Scientist: The target, a tail assembly chaperone from Hungatella or possibly one domain of it, ends in a methionine that a 72-residue minibinder surrounds with side chains from two helices.

The target sequence is MNYDLDEENVKVEPSVNGEEAMKKKRAPFAYWNVGGKEHKLKLTTSVICQLEDKYKCNLLNILQNSGGMPPLAIMLSITQGAMKTWEHGVKYTDVQEMFDKYCEEGGTQLSFMTDVLMPIYSVSGFFSEDQQTEMDRKLEEVKDVM

The starting binder is SQPKLIKRIVRFLFFNMNLTEEQFERLFEAFIEEHADELREELGSEEAFREYVKRLHRKAKALFEELKRERQ

This is the structural model for those sequences.
């Protein structure tokens, strides 16, 4: 008999609904709306580990050490990984074609990073709830003085 | 356009806490350029647009510096 935490512990239902409500009903997933479709996005632990093995560095460092914006190829790879949680057969070339369509619809690499990629990080466990709350507070502070 | 621009800039600064001052300025300008036409229309004149950008830059730069201090 081993005492490793097994799938039953990993499958434990959410027990903190009250905390989710206090966090102003933040979406549990990120979304990419392109081509008239809404694509749900979240990185699983397995996919995070696969991406980190592929790039040989921490996935958060890719975002934070890119001098402002990661290469598009990397942004789309992360997005593919987050999309595969529900769209298991999505190919990298599919995501590239979606990005072309996103640009036809008025998107840019800059808007993609702030509206799609950064929310993927937010919902996938890279930032504490306190950090996200502080970001929201600073956002309101800037808005109030404009 | 104004609330969306502010949200994008604030989010960007929180996620990219390792920016140099030069990178911040370049990216701030890129955000403004993406929203420039819409802002001019919303604000009604080139002068109002320039004043808005000056105010936003001041606040964004203050936030950038605050976040930089917190990394130490």
């Amino acid at each position: 008999m081993n005492y490793d935490l097994d799938e039953e512990n990993v499958k434990v239902e959410p027990s903190v609904n009250g905390e989710e409500a206090m966090k102003k009903k933040r979406a549990p997933f990120a979304y990419w709306n392109v081509g008239g479709k809404e694509h749900k996005l979240k990185l699983t632990t397995s996919v995070i580990c696969q991406l980190e093995d592929k790039y040989k560095c921490n996935l958060l460092n890719i975002l934070q050490n890119s001098g402002g914006m990661p290469p598009l190829a990397i942004m789309l790879s992360i997005t593919q990984g987050a999309m595969k949680t529900w769209e298991h057969g999505v190919k990298y070339t599919d995501v590239q074609e979606m990005f072309d369509k996103y640009c036809e619809e008025g998107g840019t690499q800059l808007s993609f990073m702030t509206d799609v990629l950064m929310p993927i990080y937010s919902v996938s466990g890279f930032f504490s709830e306190d950090q996200q709350t502080e970001m929201d507070r600073k956002l309101e502070e800037v808005k109030d003085v404009m | 356009s104004q609330p969306k621009l502010i949200k994008r800039i604030v989010r960007f600064l929180f996620f990219n806490m390792n920016l140099t001052e030069e990178q911040f300025e370049r990216l701030f300008e890129a955000f403004i350029e993406e929203h420039a036409d819409e802002l001019r229309e919303e604000l009604g004149s080139e002068e109002a647009f320039r004043e808005y950008v000056k105010r936003l830059h001041r606040k964004a730069k203050a936030l950038f510096e605050e976040l930089k201090r917190e990394r130490q």

Colleague: All structures and outcomes here are computed, so none reflects a measured affinity. The binder's first helix lies along a largely nonpolar target surface that includes Met118, Met135 and Leu139. Its second helix meets target Leu110, and its third reaches that terminal Met146.

Scientist: Binder Phe31, in the second helix, rests against target Leu110 and Thr114. Does F31L undermine what the starting design does well?

Colleague: Yes, predicted binding is weaker. Leucine keeps Leu110 but loses Thr114, and nearby binder side chains come away from target Gly68. The broad ring probably fills this space better.

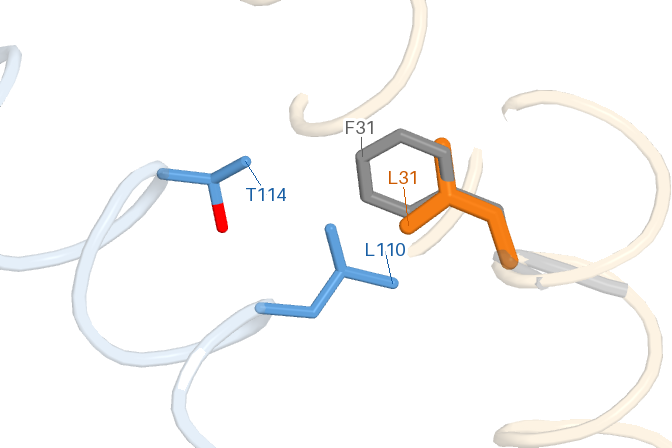
F31L beside target Leu110 and Thr114, with the old side chain gray, the new one orange and target residues blue. Each close-up shows one of several predicted models, with close polar atoms joined by dashes; the description keeps to bonds found in a majority of the models.

Scientist: Binder Arg11, in the first helix, hydrogen-bonds to the backbone of target Thr114 and lies against that residue, Met118 and Met135. How does R11N compare?

Colleague: It falls short in the predictions. Asparagine touches only Met135. It can donate hydrogen bonds, but seems too short to reach that backbone.

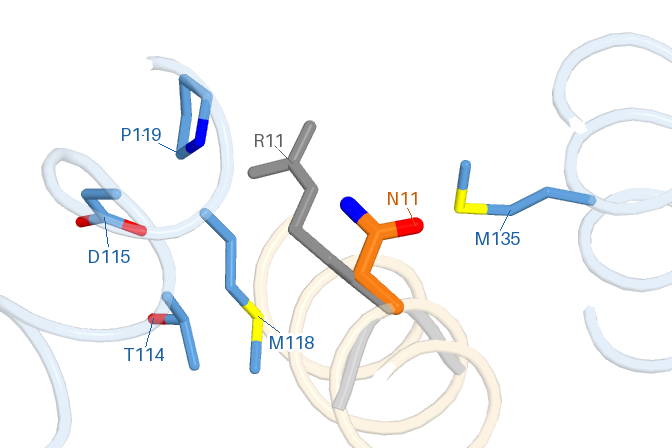
R11N with target Thr114, Met118 and Met135.

Scientist: Judge R11L, which replaces the same hydrogen-bonding arginine. Does binding drop?

Colleague: Yes, it is predicted to drop. Leucine keeps Met118 and Met135, but its side chain cannot hydrogen-bond. Nonpolar contact alone apparently does not replace the link to Thr114.

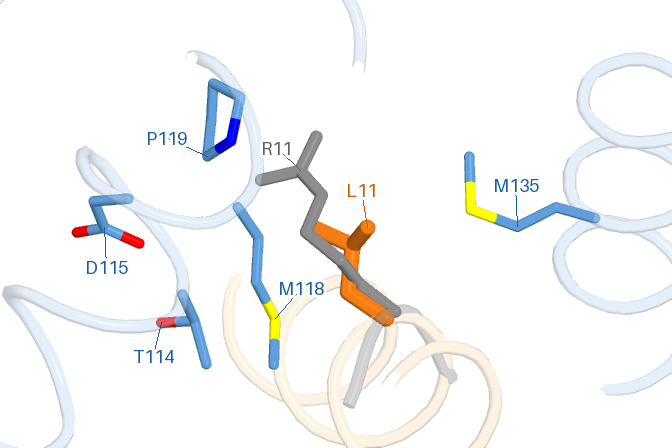
R11L with target Thr114, Met118 and Met135.

Scientist: Binder Leu56, in the third helix, sits against target Met146. Does L56M make the binder stick better?

Colleague: No, modelled binding is worse. The new methionine finds no stable contact with the target, and binder Arg55 also loses Met146. Branched, less flexible leucine may hold the target's end in place better.

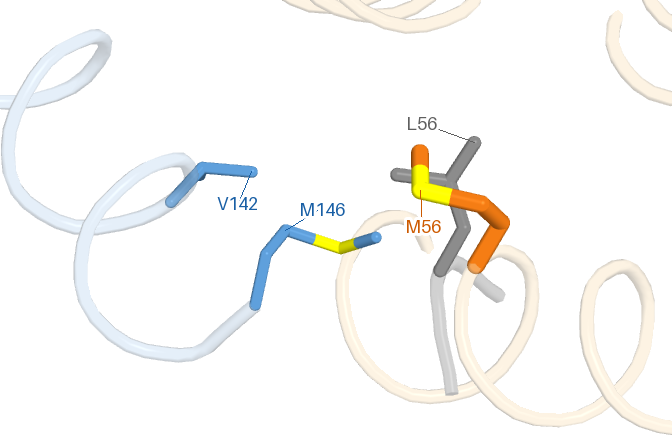
L56M near target Val142 and Met146.

Scientist: Binder Met17, in the loop after the first helix, has no lasting contact with the target. What happens with M17P?

Colleague: Predicted binding improves. Proline settles against target Gln64, and its ring restricts the backbone, which may hold the loop in a suitable shape. M17P is carried forward into the working design.

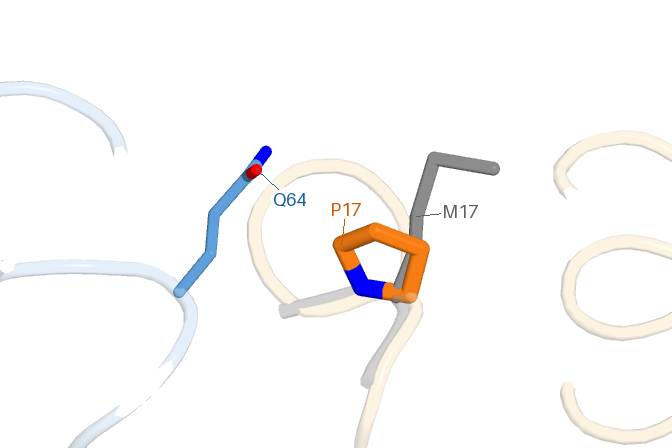
M17P beside target Gln64.

Scientist: Next door, binder Asn16 only grazes target Leu63, Gln64, Gly68 and Met118. Does N16M undermine the working design?

Colleague: No, the predictions say it builds on it. Methionine makes fuller contact with those residues, and binder Gln23 gains a hydrogen bond to the backbone of target Gly67. A longer, nonpolar side chain plausibly fills room left open in this version of the binder. N16M is kept.

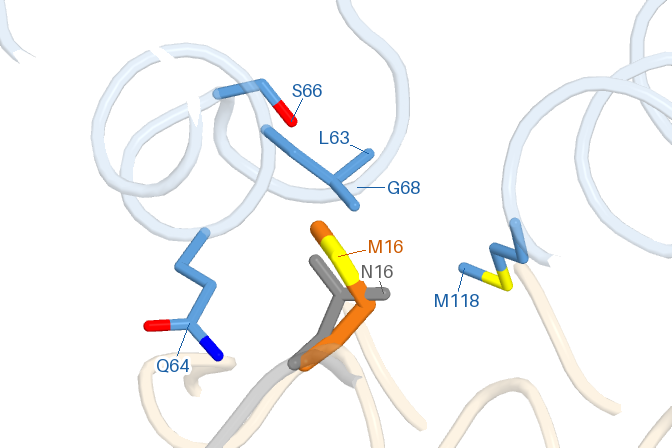
N16M among target Leu63, Gln64, Gly68 and Met118.

Scientist: Binder Arg11 still bonds to the target's Thr114 backbone and touches Met118 and Met135. How does R11G compare with the working design?

Colleague: Its computed binding falls short. Glycine hardly brushes Met135, and the hydrogen bond is gone. Removing the side chain probably costs both anchoring and packing, and glycine also tends to loosen helices.

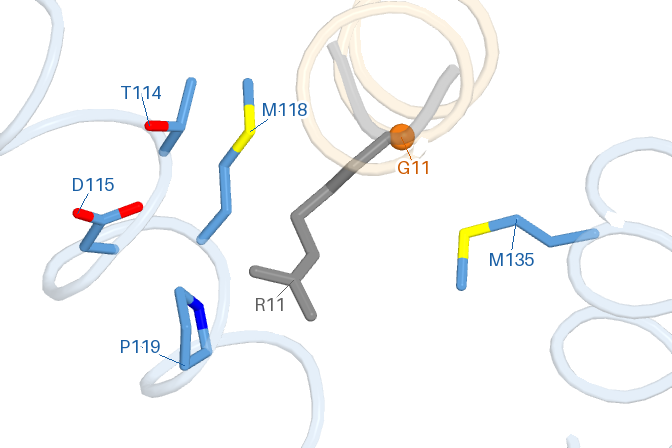
R11G with target Thr114, Met118 and Met135.

Scientist: Binder Glu34, in the second helix, hydrogen-bonds to target Thr108 and touches Leu110. Does binding drop with E34M?

Colleague: No, it is expected to hold steady. Methionine gives up Thr108 and lies against Leu110 and Ser111, perhaps an even trade of polar contact for packing. Glu34 stays.

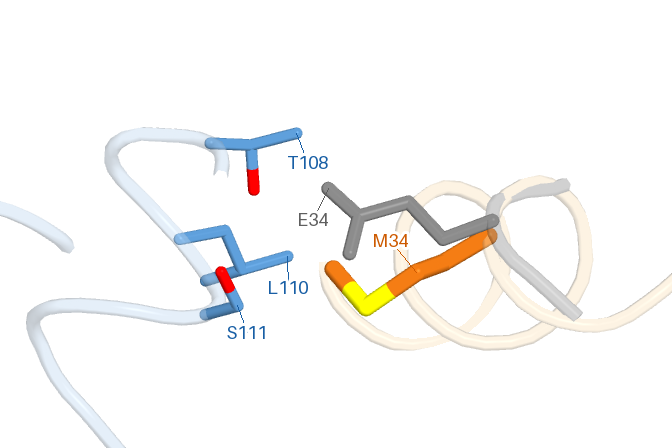
E34M near target Thr108, Leu110 and Ser111.

Scientist: Binder Leu27, in that same helix, just skims target Gly68 and Leu110. Does L27F make it stick better?

Colleague: Yes, modelled binding improves. Phenylalanine rests on Gly68, Met69 and Leu110. Glycine has no side chain, so a flat ring can approach the backbone closely, which may explain the gain. Other contacts shift too: binder Arg8 gains a hydrogen bond to target Thr114, while binder Phe12 loses some packing. L27F joins the working design.

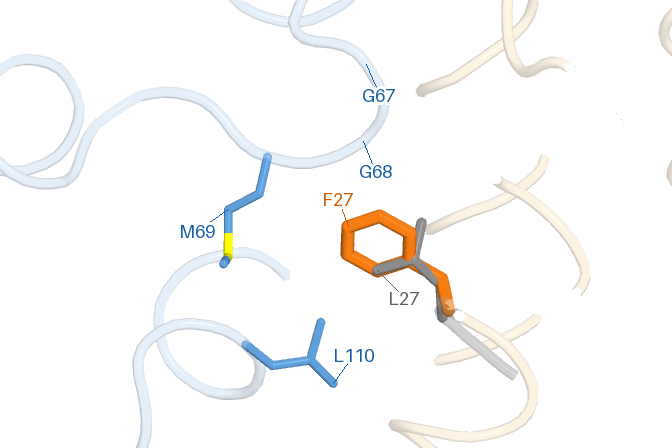
L27F against target Gly68, Met69 and Leu110.

Scientist: Binder Arg11 now touches target Met118, Pro119 and Met135, alongside its bond to the Thr114 backbone. What happens with R11E?

Colleague: Predicted binding gets weaker. Glutamate retains only Met135. It cannot donate a hydrogen bond to a backbone carbonyl, and its charge may be unwelcome near target Asp115. The loss common to asparagine, leucine, glycine and glutamate is that bond, which suggests it matters.

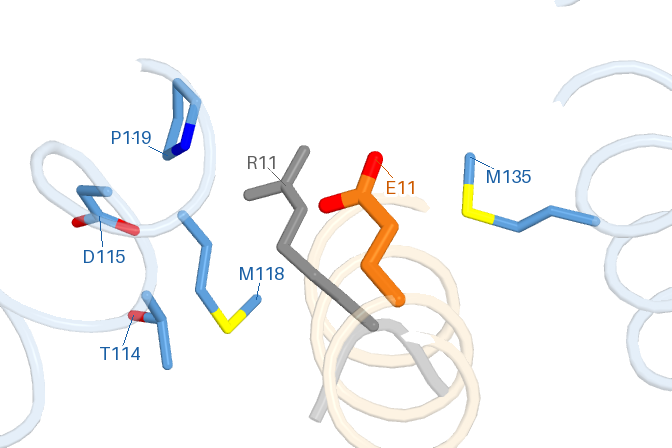
R11E with target Thr114, Asp115, Met118, Pro119 and Met135.

Scientist: Binder Gln23, in the second helix, lies against target Gly67. Does Q23K undermine the working design?

Colleague: No, it keeps pace in the predictions. Lysine hydrogen-bonds to the Gly67 backbone without a net gain, perhaps because water competes for such a partner. Gln23 remains.

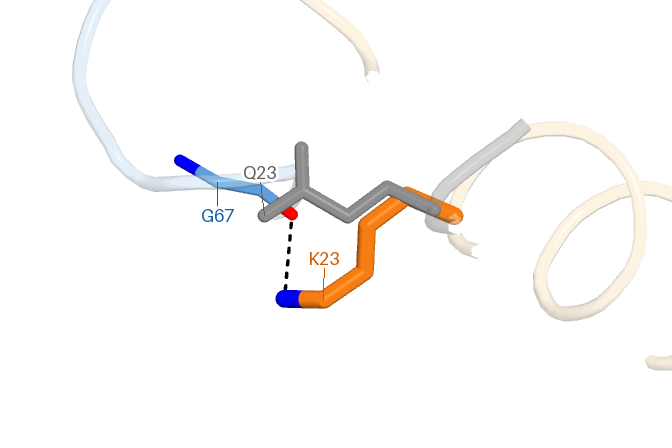
Q23K beside target Gly67.

Scientist: Binder Phe14, in the first helix, contacts target Phe127, Gln131 and Met135. How does F14L compare?

Colleague: Its computed binding closely matches the working design's. Leucine touches Met135 and Lys138, while binder Phe15 picks up Met135 as well. That rearrangement may offset the missing ring. The substitution is not adopted.

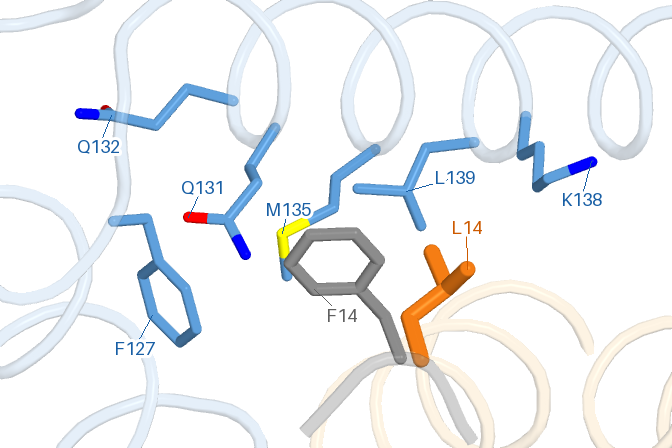
F14L with target Phe127, Gln131, Met135 and Lys138.

Scientist: Judge F14A, which cuts that same ring back to a methyl group. Does binding drop?

Colleague: No, it is predicted to hold steady. Alanine touches only Met135, and binder Phe15 again gains that contact. The ring seems dispensable despite its contacts, though with no gain from removing it, Phe14 stays.

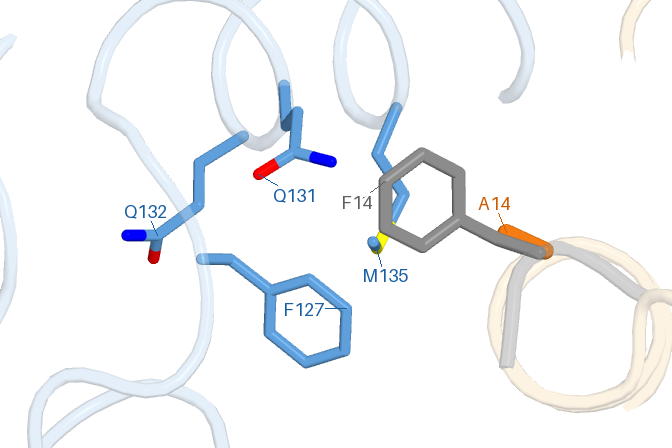
F14A with target Phe127, Gln131 and Met135.

Scientist: Binder Met16 now nestles against target Leu63, Gly68, Met113 and Met118. Does the reversal M16N make the binder stick better?

Colleague: No, modelled binding stays roughly where it was. Asparagine makes only glancing contacts, so the contacts do not explain the tie. Methionine's earlier advantage may depend on context, since binder Phe27 now also covers Gly68. Met16 is retained.

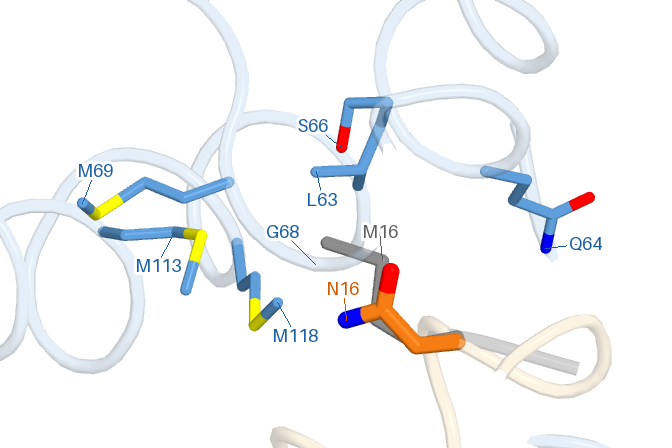
M16N among target Leu63, Gly68, Met113 and Met118.

Scientist: Binder Arg55, in the third helix, leans on target Met146. What happens with R55H?

Colleague: Predicted binding is roughly unchanged. Histidine also leans on Met146, suggesting that the contact needs some surface to touch more than a positive charge. Arg55 stays.

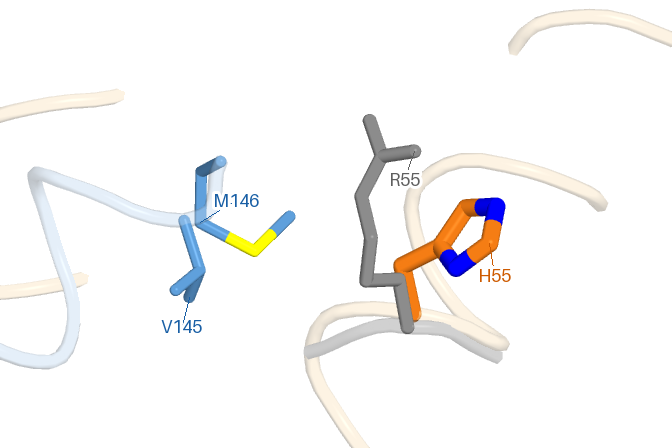
R55H near target Val145 and Met146.

Scientist: Binder Glu34 still hydrogen-bonds to target Thr108 and touches Leu110. Does E34D undermine the working design?

Colleague: No, it is expected to keep pace. The shorter aspartate holds the hydrogen bond but loses Leu110, the opposite of methionine. Neither interaction seems essential by itself, and glutamate remains.

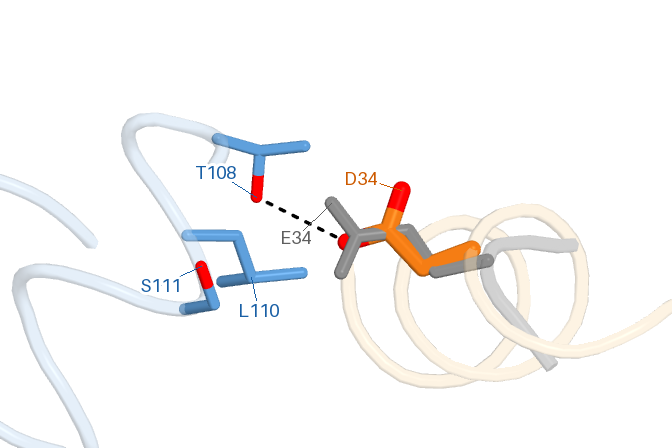
E34D near target Thr108, Leu110 and Ser111.

Scientist: Binder Val10, in the first helix, touches target Lys138, Leu139 and Val142. How does V10E compare?

Colleague: It is a close match in the predictions. Glutamate keeps only Leu139, and the contacts do not show why this costs so little. Its charged tip may be able to face water. Val10 is kept.

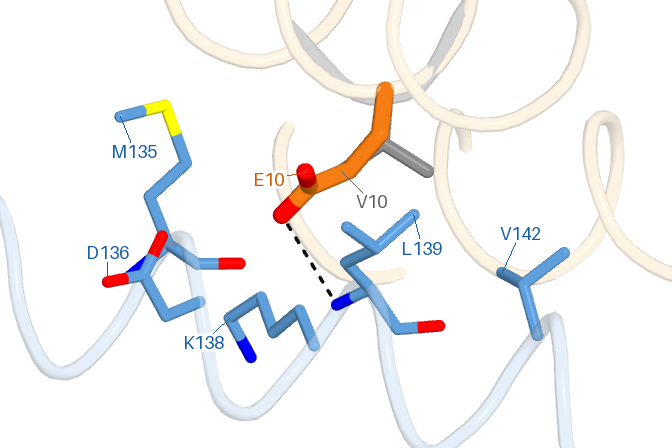
V10E with target Lys138, Leu139 and Val142.

Scientist: Which design is best overall?

Colleague: The one with M17P+N16M+L27F. It is predicted to bind far better than the start, and its modelled interface is confident.

Its sequence is SQPKLIKRIVRFLFFMPNLTEEQFERFFEAFIEEHADELREELGSEEAFREYVKRLHRKAKALFEELKRERQ

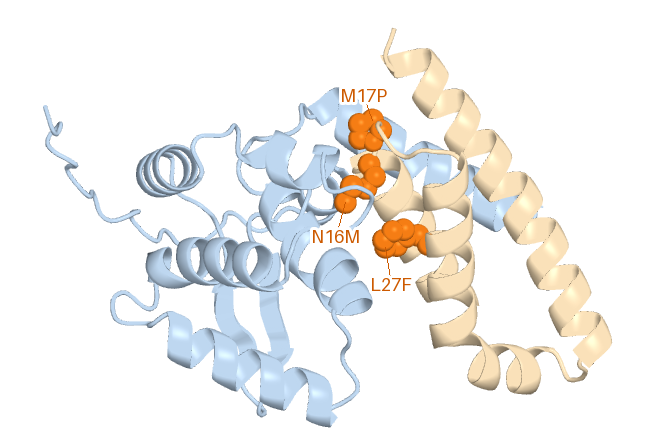
The final complex, with the target pale blue, the binder pale orange and the side chains that differ from the start as orange spheres.

Scientist: So what does this target want from a binder?

Colleague: The predictions favor a long hydrogen-bond donor at binder position 11, where arginine reaches the target's Thr114 backbone while lying across Met118 and Met135. They favor aromatic rings at 27 and 31, covering target Gly68, Met69, Leu110 and Thr114, and leucine at 56 against Met146. In the binder's loop they favor proline at 17, beside target Gln64. Methionine at 16 helps before Phe27 arrives, but makes little difference afterward.

Binder Ile6, Phe12 and Phe15 also supply nonpolar contact, and Arg8 forms a salt bridge with target Asp115, though no design tests them. Binder positions 10, 14, 23, 34 and 55 tolerate the substitutions tried. The predictions argue against short, nonpolar or acidic replacements for Arg11, against shrinking Phe31 to leucine, and against exchanging Leu56 for methionine.